# Substitutions in a minibinder against mRNA interferase RelE/StbE

The target is mRNA interferase RelE/StbE from Dyadobacter.

Target sequence: MKYKVSYAKRALKELSKLPSKAVGQMVKKINSLAENPYQAGVRKLTDTDEIYRARVGNYRILYEINDGELHVIIVAIGDRKDVYSR

Starting binder sequence: SEEERRRNRLLREIVSDYHKALAVALKKGPKEGLAAIADVKRKFNDAVDGMPDKEPFSPALFLALHAFAGANDAEKELKKLQ

A model of the two together, with the target as the first chain:
């Protein structure tokens, strides 16, 4: 089963600021989330929203899962300090 | 959608422009290379600003993100040569 992936504009801008190697690692992780957005190591952030967090090195990916549409939406990307400050 | 296909074409142009900018830097030197890189970065930023709130993944988007990161790396290196 493979989920469709979309990027929020905020996430694209954050991703574009990363070093080239980090961009590659981040996209590789996002492709793996498309295969299984519930994979080991991800954390659901709230009980009422389908917002999850995955880790890539010192970076975090916040994403939304819509199972009805088989859609993963990348909401935010950033350093662990920036993502947690919300 | 037609808008999505238009954006993908623009994103592929950005990748092509990045490679041309590297060739300009090698052939004409760092000043001309930096100018070409600046144009690539401007075009990418404009493309992202024109995207909807949620942009579908595409191979063109992936490649353009890598080109933009490469442009930033190239800019750093070219500035050292001035």
């Amino acid at each position: 089963m493979k989920y469709k992936v979309s990027y929020a504009k905020r996430a694209l801008k954050e991703l574009s600021k990363l070093p080239s190697k980090a961009v590659g690692q981040m996209v590789k992780k996002i492709n793996s989330l498309a295969e299984n957005p519930y994979q080991a190591g991800v954390r659901k952030l709230t009980d009422t929203d389908e917002i999850y967090r995955a880790r890539v090195g010192n970076y975090r990916i916040l994403y939304e899962i819509n199972d009805g549409e088989l859609h993963v939406i990348i909401v935010a990307i950033g350093d662990r300090k920036d993502v947690y400050s919300r | 959608s037609e808008e999505e296909r238009r954006r993908n074409r623009l994103l592929r142009e950005i990748v092509s422009d990045y490679h041309k900018a590297l060739a300009v830097a090698l052939k004409k030197g760092p000043k001309e290379g930096l100018a070409a890189i600046a144009d690539v970065k401007r075009k990418f930023n404009d493309a992202v600003d024109g995207m909807p709130d949620k942009e579908p993944f595409s191979p063109a988007l992936f490649l353009a993100l890598h080109a933009f990161a490469g442009a930033n790396d190239a800019e750093k290196e070219l500035k050292k040569l001035q």

Every structure and binding outcome here is a computed prediction, not a measurement.

## Round 1: Glu55→Ala

Glu55→Ala, placed in the starting design, leaves predicted binding where it was. Glu55, on the binder's strand, makes a backbone hydrogen bond with target Tyr7 and rests against target Leu12. Alanine loses the Leu12 contact but keeps the bond, suggesting that the backbone does most of the work here. The starting design remains the baseline, the best design so far.

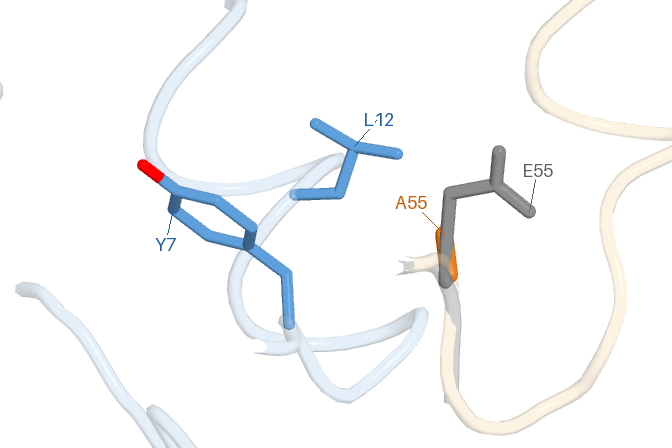
Glu55→Ala, with the old side chain in gray, the new one in orange, and target Tyr7 and Leu12 in blue. In every panel, a dashed line is a polar contact in that particular model; the discussion ignores those that don't recur across predictions.

## Round 2: Lys54→Trp

According to the structural model, Lys54→Trp decreases binding. Lys54, also on the strand, lies against target Ile73, an arrangement that lysine's flexible hydrocarbon stem can support. With tryptophan, the binder cannot be placed reliably on the target, perhaps because the rigid rings are too bulky. Lysine stays.

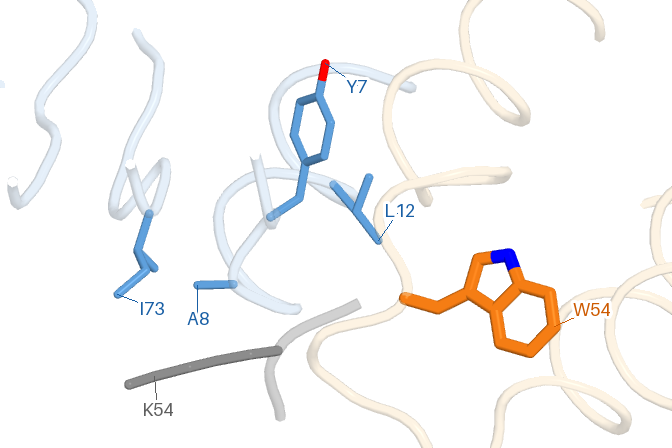
Lys54→Trp laid onto the earlier design's pose, near target Tyr7, Ala8, Leu12 and Ile73.

## Round 3: Lys54→Val

Predicted binding after Lys54→Val is reduced. Valine is hydrophobic, like the target Ile73 that lysine touches, yet no dependable complex emerges. Since both a large and a small nonpolar replacement fare worse, lysine's reach, flexibility or charge may be what matters. The baseline is unchanged.

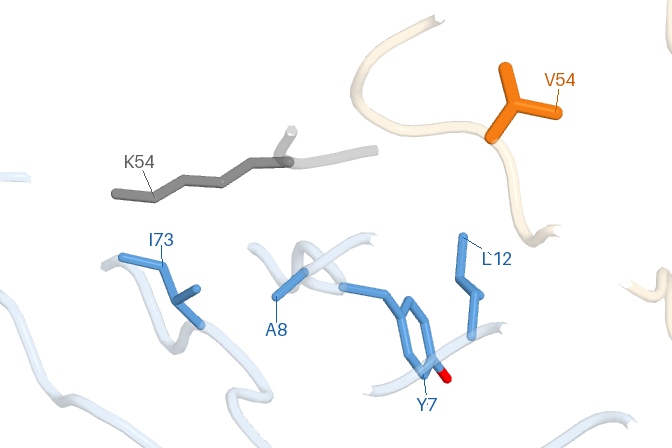
Lys54→Val superimposed on the earlier design's pose, with target Tyr7, Ala8, Leu12 and Ile73.

## Round 4: Leu65→Phe

Leu65→Phe, introduced into the baseline, shifts predicted binding unfavorably. Leu65 projects from the binder's third helix onto Leu15 and Ser16 of a target helix. The variant's position on the target is uncertain, possibly because a flat ring fits between the helices less readily than leucine does. Leucine is retained.

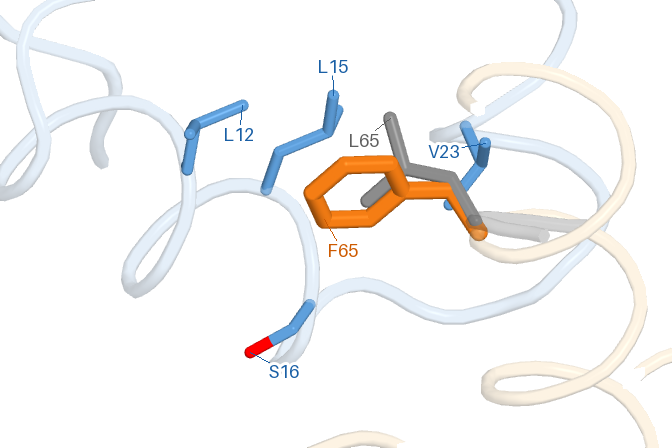
Leu65→Phe beside target Leu12, Leu15, Ser16 and Val23.

## Round 5: Phe57→Ala

In the model, Phe57→Ala greatly increases binding. This loop residue follows the binder's strand, and alanine preserves both its backbone hydrogen bond with target Val5 and its packing against target Val5 and Tyr7. Meanwhile, binder Leu61 gains contact with target Tyr7, and binder Leu65 with target Leu12. A plausible reading is that the ring holds the third helix away, and its removal lets the surfaces settle together. This variant becomes the baseline.

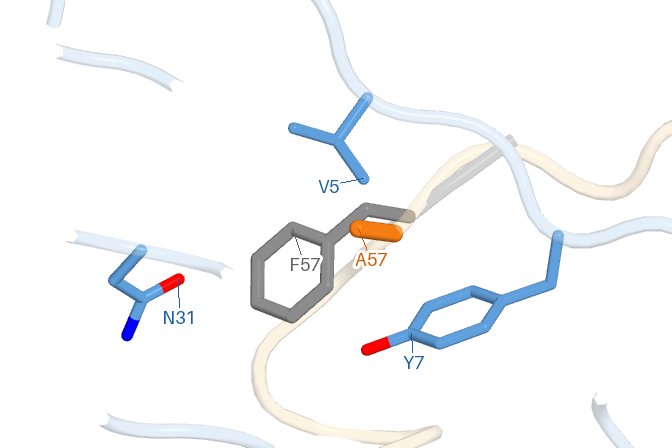
Phe57→Ala with target Val5, Tyr7 and Asn31.

## Round 6: Met51→Asp and Ala69→Asn

After Met51→Asp and Ala69→Asn, computed binding is sharply reduced. In the baseline, loop residue Met51 hydrogen-bonds through its backbone to target Lys9, while Ala69 on the third helix sits against target Ser20 and Val23. The variant has no convincing bound arrangement. Both substitutions replace nonpolar side chains with polar ones that are costly to bury, and either could be responsible. Neither is kept.

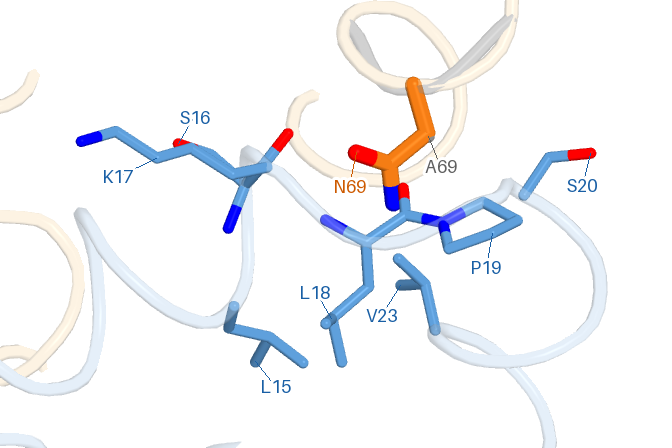
Ala69→Asn laid onto the earlier design's pose, facing target Leu15 through Ser20 and Val23.

## Round 7: Val48→Asp and Pro56→Glu

Val48→Asp and Pro56→Glu, placed together in the baseline, make predicted binding far worse. Val48 on the second helix leans on target Lys13, and Pro56 on the strand only grazes target Val5 and Ser6. Although aspartate could in principle pair with lysine, no reliable complex results. Lost hydrophobic packing or the loss of proline's backbone restraint might explain this, but the round cannot separate them. Both substitutions are dropped.

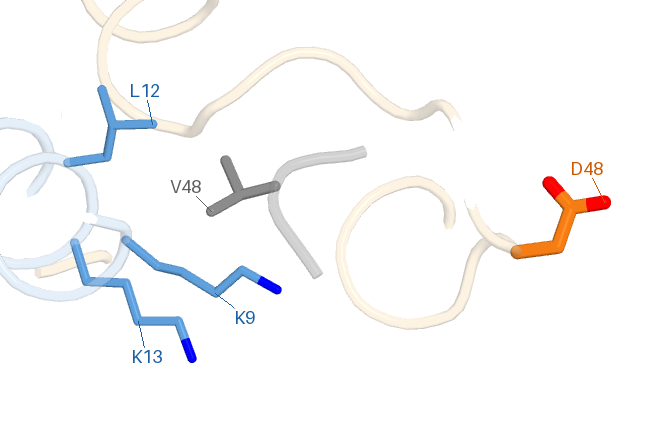
Val48→Asp overlaid on the earlier design's pose, near target Lys9, Leu12 and Lys13.

## Round 8: Leu61→Ala and Leu65→Phe

According to the model, Leu61→Ala with Leu65→Phe greatly decreases binding. On the third helix, Ala61 gives up leucine's contacts with target Tyr7 and Leu12, while Phe65 still meets target Leu12, Leu15 and Ser16. Some contacts appear elsewhere, but hydrogen bonds from binder Asp53 to target Lys9 and from binder Asn72 to target Ser16 disappear. Enlarging one residue apparently does not compensate for shrinking its neighbor. Phe65 is already unfavorable in round 4, so alanine's share is unclear. Both leucines stay.

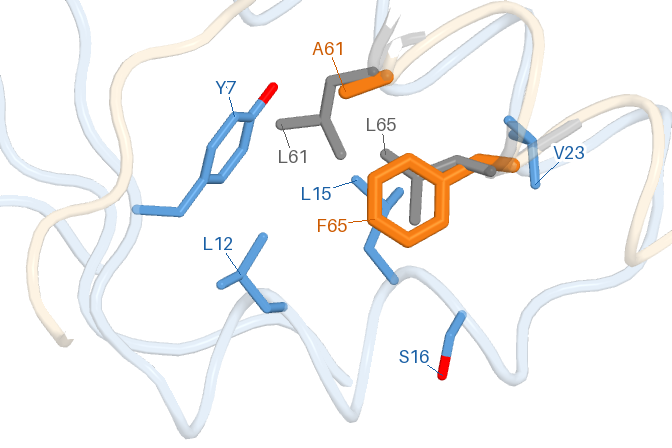
Leu61→Ala and Leu65→Phe with target Tyr7, Leu12, Leu15, Ser16 and Val23.

## Round 9: Glu55→Val and Phe62→His

Predicted binding after Glu55→Val and Phe62→His is improved. Valine, whose branched shape suits strands, maintains the backbone bond with target Tyr7 and the contact with target Leu12. On the third helix, His62 touches target Val27 as phenylalanine does, but also packs against target Tyr7 and hydrogen-bonds to it. Binder His66 gains contact with target Val23. Histidine's polar ring is a plausible source of the gain, although it is not tested alone. Both substitutions enter the baseline.

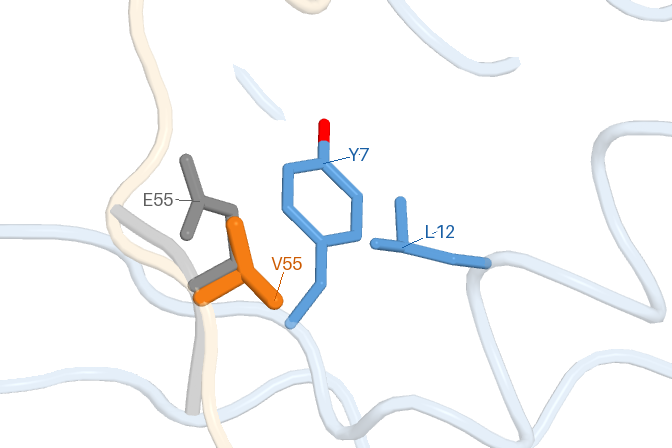
Glu55→Val next to target Tyr7 and Leu12.

## Round 10: Asp53→Trp and Asp73→Gln

Adding Asp53→Trp and Asp73→Gln leaves modelled binding about where it was. Loop residue 53 retains its backbone hydrogen bond with target Lys9, which may explain why so different a side chain is tolerated. On the third helix, Gln73 loses aspartate's glancing contact with target Ser20, and binder Ala69 parts from target Val23. Neither substitution is carried forward.

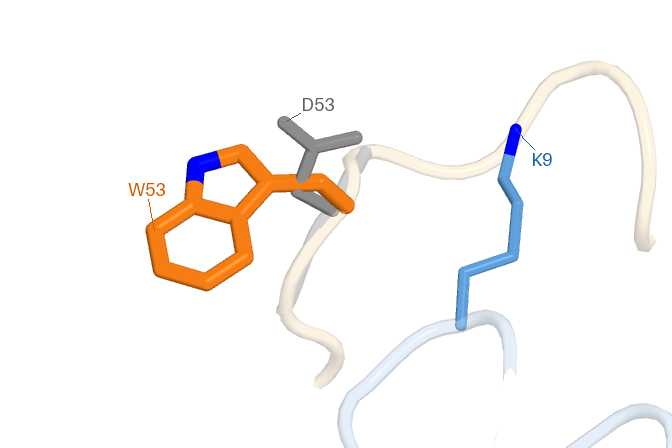
Asp53→Trp beside target Lys9.

## Round 11: Ala57→Phe and Ala69→Phe

The model indicates that Ala57→Phe with Ala69→Phe decreases binding severely. In the baseline, Ala57 fits against target Val5 and Tyr7, and Ala69 against target Ser20 and Val23. With rings at both positions, the binder finds no well-defined placement, consistent with crowding. Round 5 already argues against Phe57, so the cost of Phe69 itself is unknown. Both alanines remain.

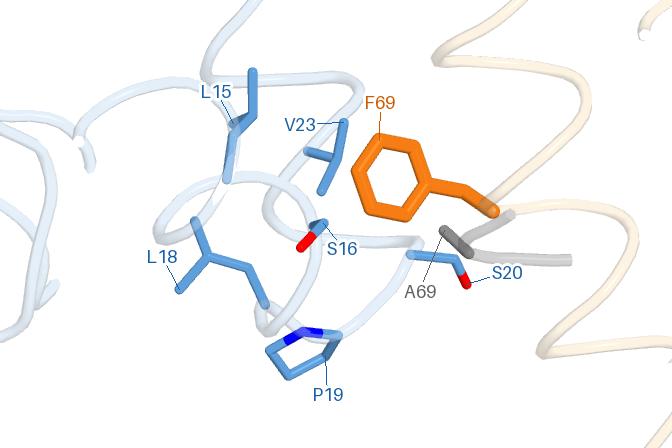
Ala69→Phe among target Leu15, Ser16, Leu18, Pro19, Ser20 and Val23.

## Round 12: Ala57→Tyr

Binding after Ala57→Tyr is predicted to be weaker. Tyrosine keeps the loop's backbone bond and packing with target Val5 but loses contact with target Tyr7. A new hydrogen bond from binder Asp73 to target Ser20 does not make up the difference. Both aromatic residues tried at position 57 trail alanine, which suggests limited room. Ala57 stays.

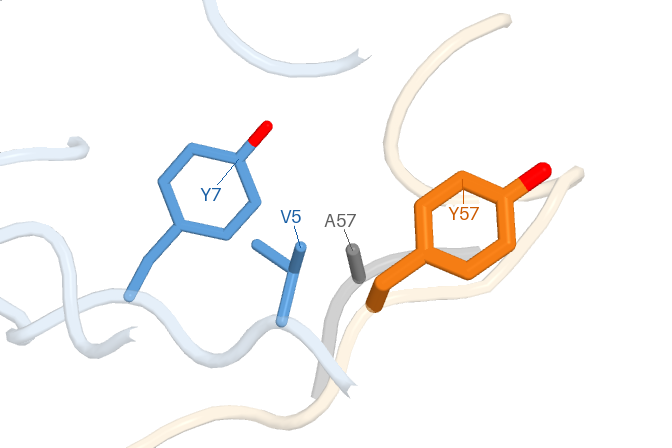
Ala57→Tyr with target Val5 and Tyr7.

## Round 13: Leu61→Ile

Leu61→Ile, placed in the baseline, leaves computed binding essentially level. Isoleucine matches leucine in size and hydrophobicity, and it still reaches target Tyr7 and Leu12 from the third helix. Binder Val48 gains contact with target Lys9 and Leu12, and binder Asn72 bonds to the backbone of target Lys17, while binder Asp53 loses its bond with target Lys9. These changes may offset one another, and leucine is retained.

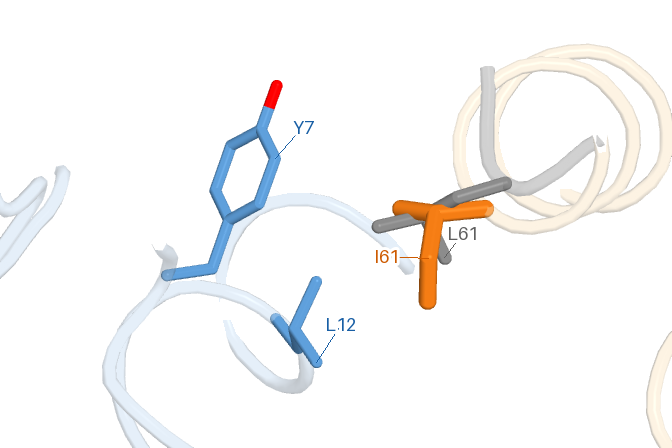
Leu61→Ile against target Tyr7 and Leu12.

## Round 14: Phe44→Tyr

According to the model, Phe44→Tyr leaves binding largely unaffected. Phe44 on the second helix rests on target Ser16, whereas tyrosine only brushes target Leu12 and Ser16. The added hydroxyl makes no hydrogen bond to the target, and the looser contact seems to cost little. The baseline keeps phenylalanine.

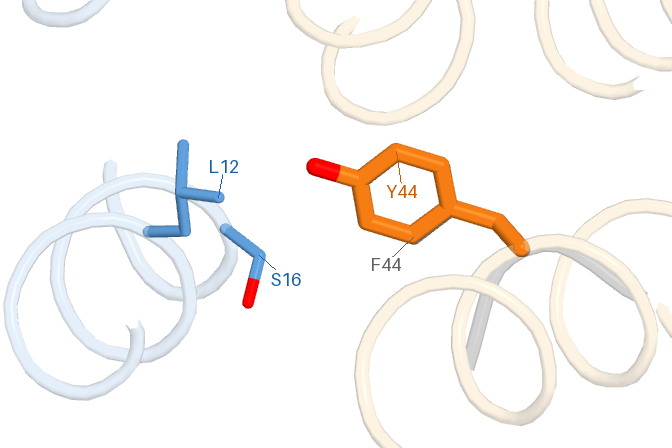
Phe44→Tyr near target Leu12 and Ser16.

## Round 15: Asp53→Pro and Leu61→Val

Predicted binding after Asp53→Pro and Leu61→Val is about unchanged. Proline loses the loop's backbone bond with target Lys9 and merely skims target Tyr7, Ala8 and Lys9. The shorter Val61 still touches target Tyr7 but no longer reaches target Leu12. New contacts from binder Val48 to target Lys9 and from binder Asn72 to target Lys17 may compensate. Neither substitution is adopted.

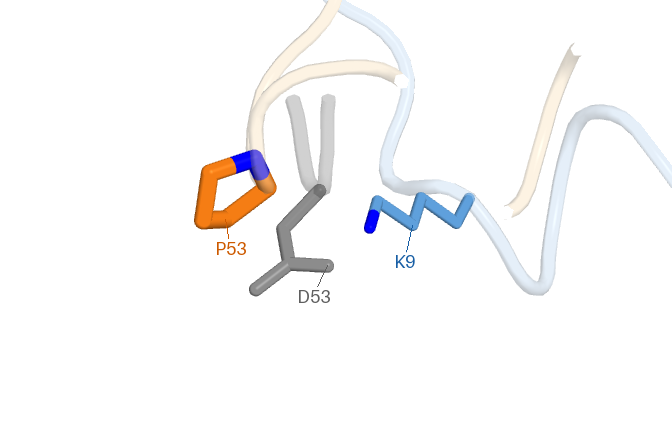
Asp53→Pro beside target Lys9.

## Round 16: Asp39→Glu and Phe68→Met

Asp39→Glu and Phe68→Met, introduced together, shift predicted binding favorably. Position 39 on the second helix has no persistent target contact before or after, while Met68 on the third helix takes over phenylalanine's contact with target Ser16. Binder Val48 gains packing with target Lys9 and Leu12, and binder Asn72 with target Lys17. Binder Asp53 loses its bond with target Lys9, and binder Ala57 its contact with target Tyr7. Flexible methionine may ease the fit, but the contacts do not settle the cause, and Glu39 could contribute by stabilizing its helix. Both substitutions are kept.

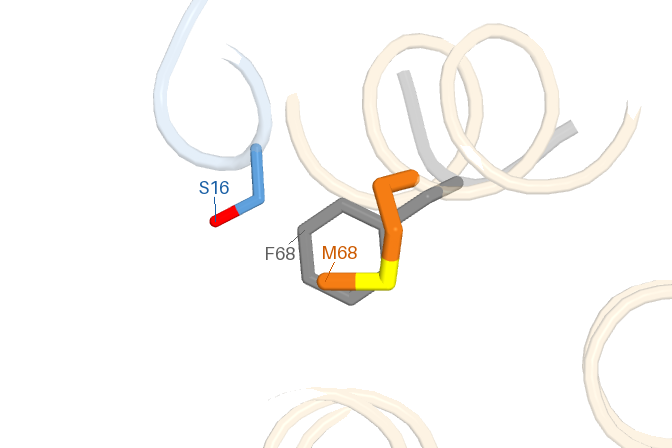
Phe68→Met with target Ser16.

## The design with Asp39→Glu, Glu55→Val, Phe57→Ala, Phe62→His and Phe68→Met

The round 16 variant is the best of the series, with a confidently modelled interface and far better predicted binding than the starting design.

Its sequence is: SEEERRRNRLLREIVSDYHKALAVALKKGPKEGLAAIAEVKRKFNDAVDGMPDKVPASPALHLALHAMAGANDAEKELKKLQ

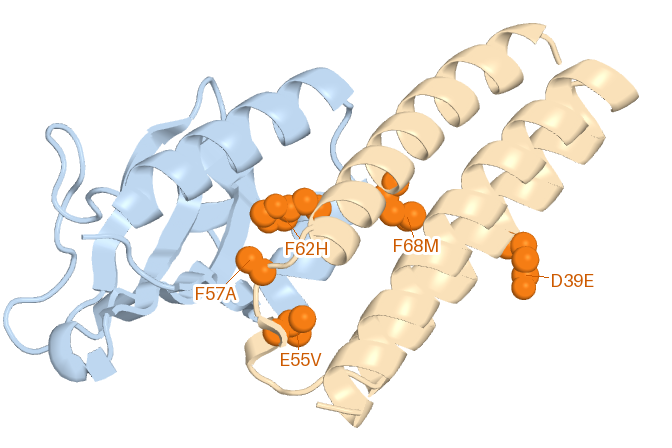
The whole final complex, with the target in pale blue, the binder in pale orange, and side chains that differ from the start as orange spheres.

## What the target wants from a binder

The predictions favor a binder that pairs its backbone with the target's strand and lays a helix closely alongside. Binder Val55 and Ala57 supply backbone bonds to target Tyr7 and Val5, respectively. A small residue at position 57 is the clearest preference, and lysine at position 54, against target Ile73, outperforms both tryptophan and valine.

On the binder's third helix, the models favor an aliphatic residue at position 61, where leucine, isoleucine and valine all appear workable, and leucine at 65 against target Leu12 and Leu15. They also favor a ring at 62 that can hydrogen-bond to target Tyr7, methionine at 68 and alanine at 69, although these three preferences rest on paired substitutions. On the second helix, Val48 provides nonpolar packing and Asp49 forms a salt bridge with target Lys13.

The predictions argue against aromatic bulk at binder positions 54, 57 and 65. With less certainty, they also disfavor asparagine or phenylalanine at 69 and acidic residues at 48, 51 and 56. Overall, they reward side chains that fit closely while leaving room for the backbones to meet.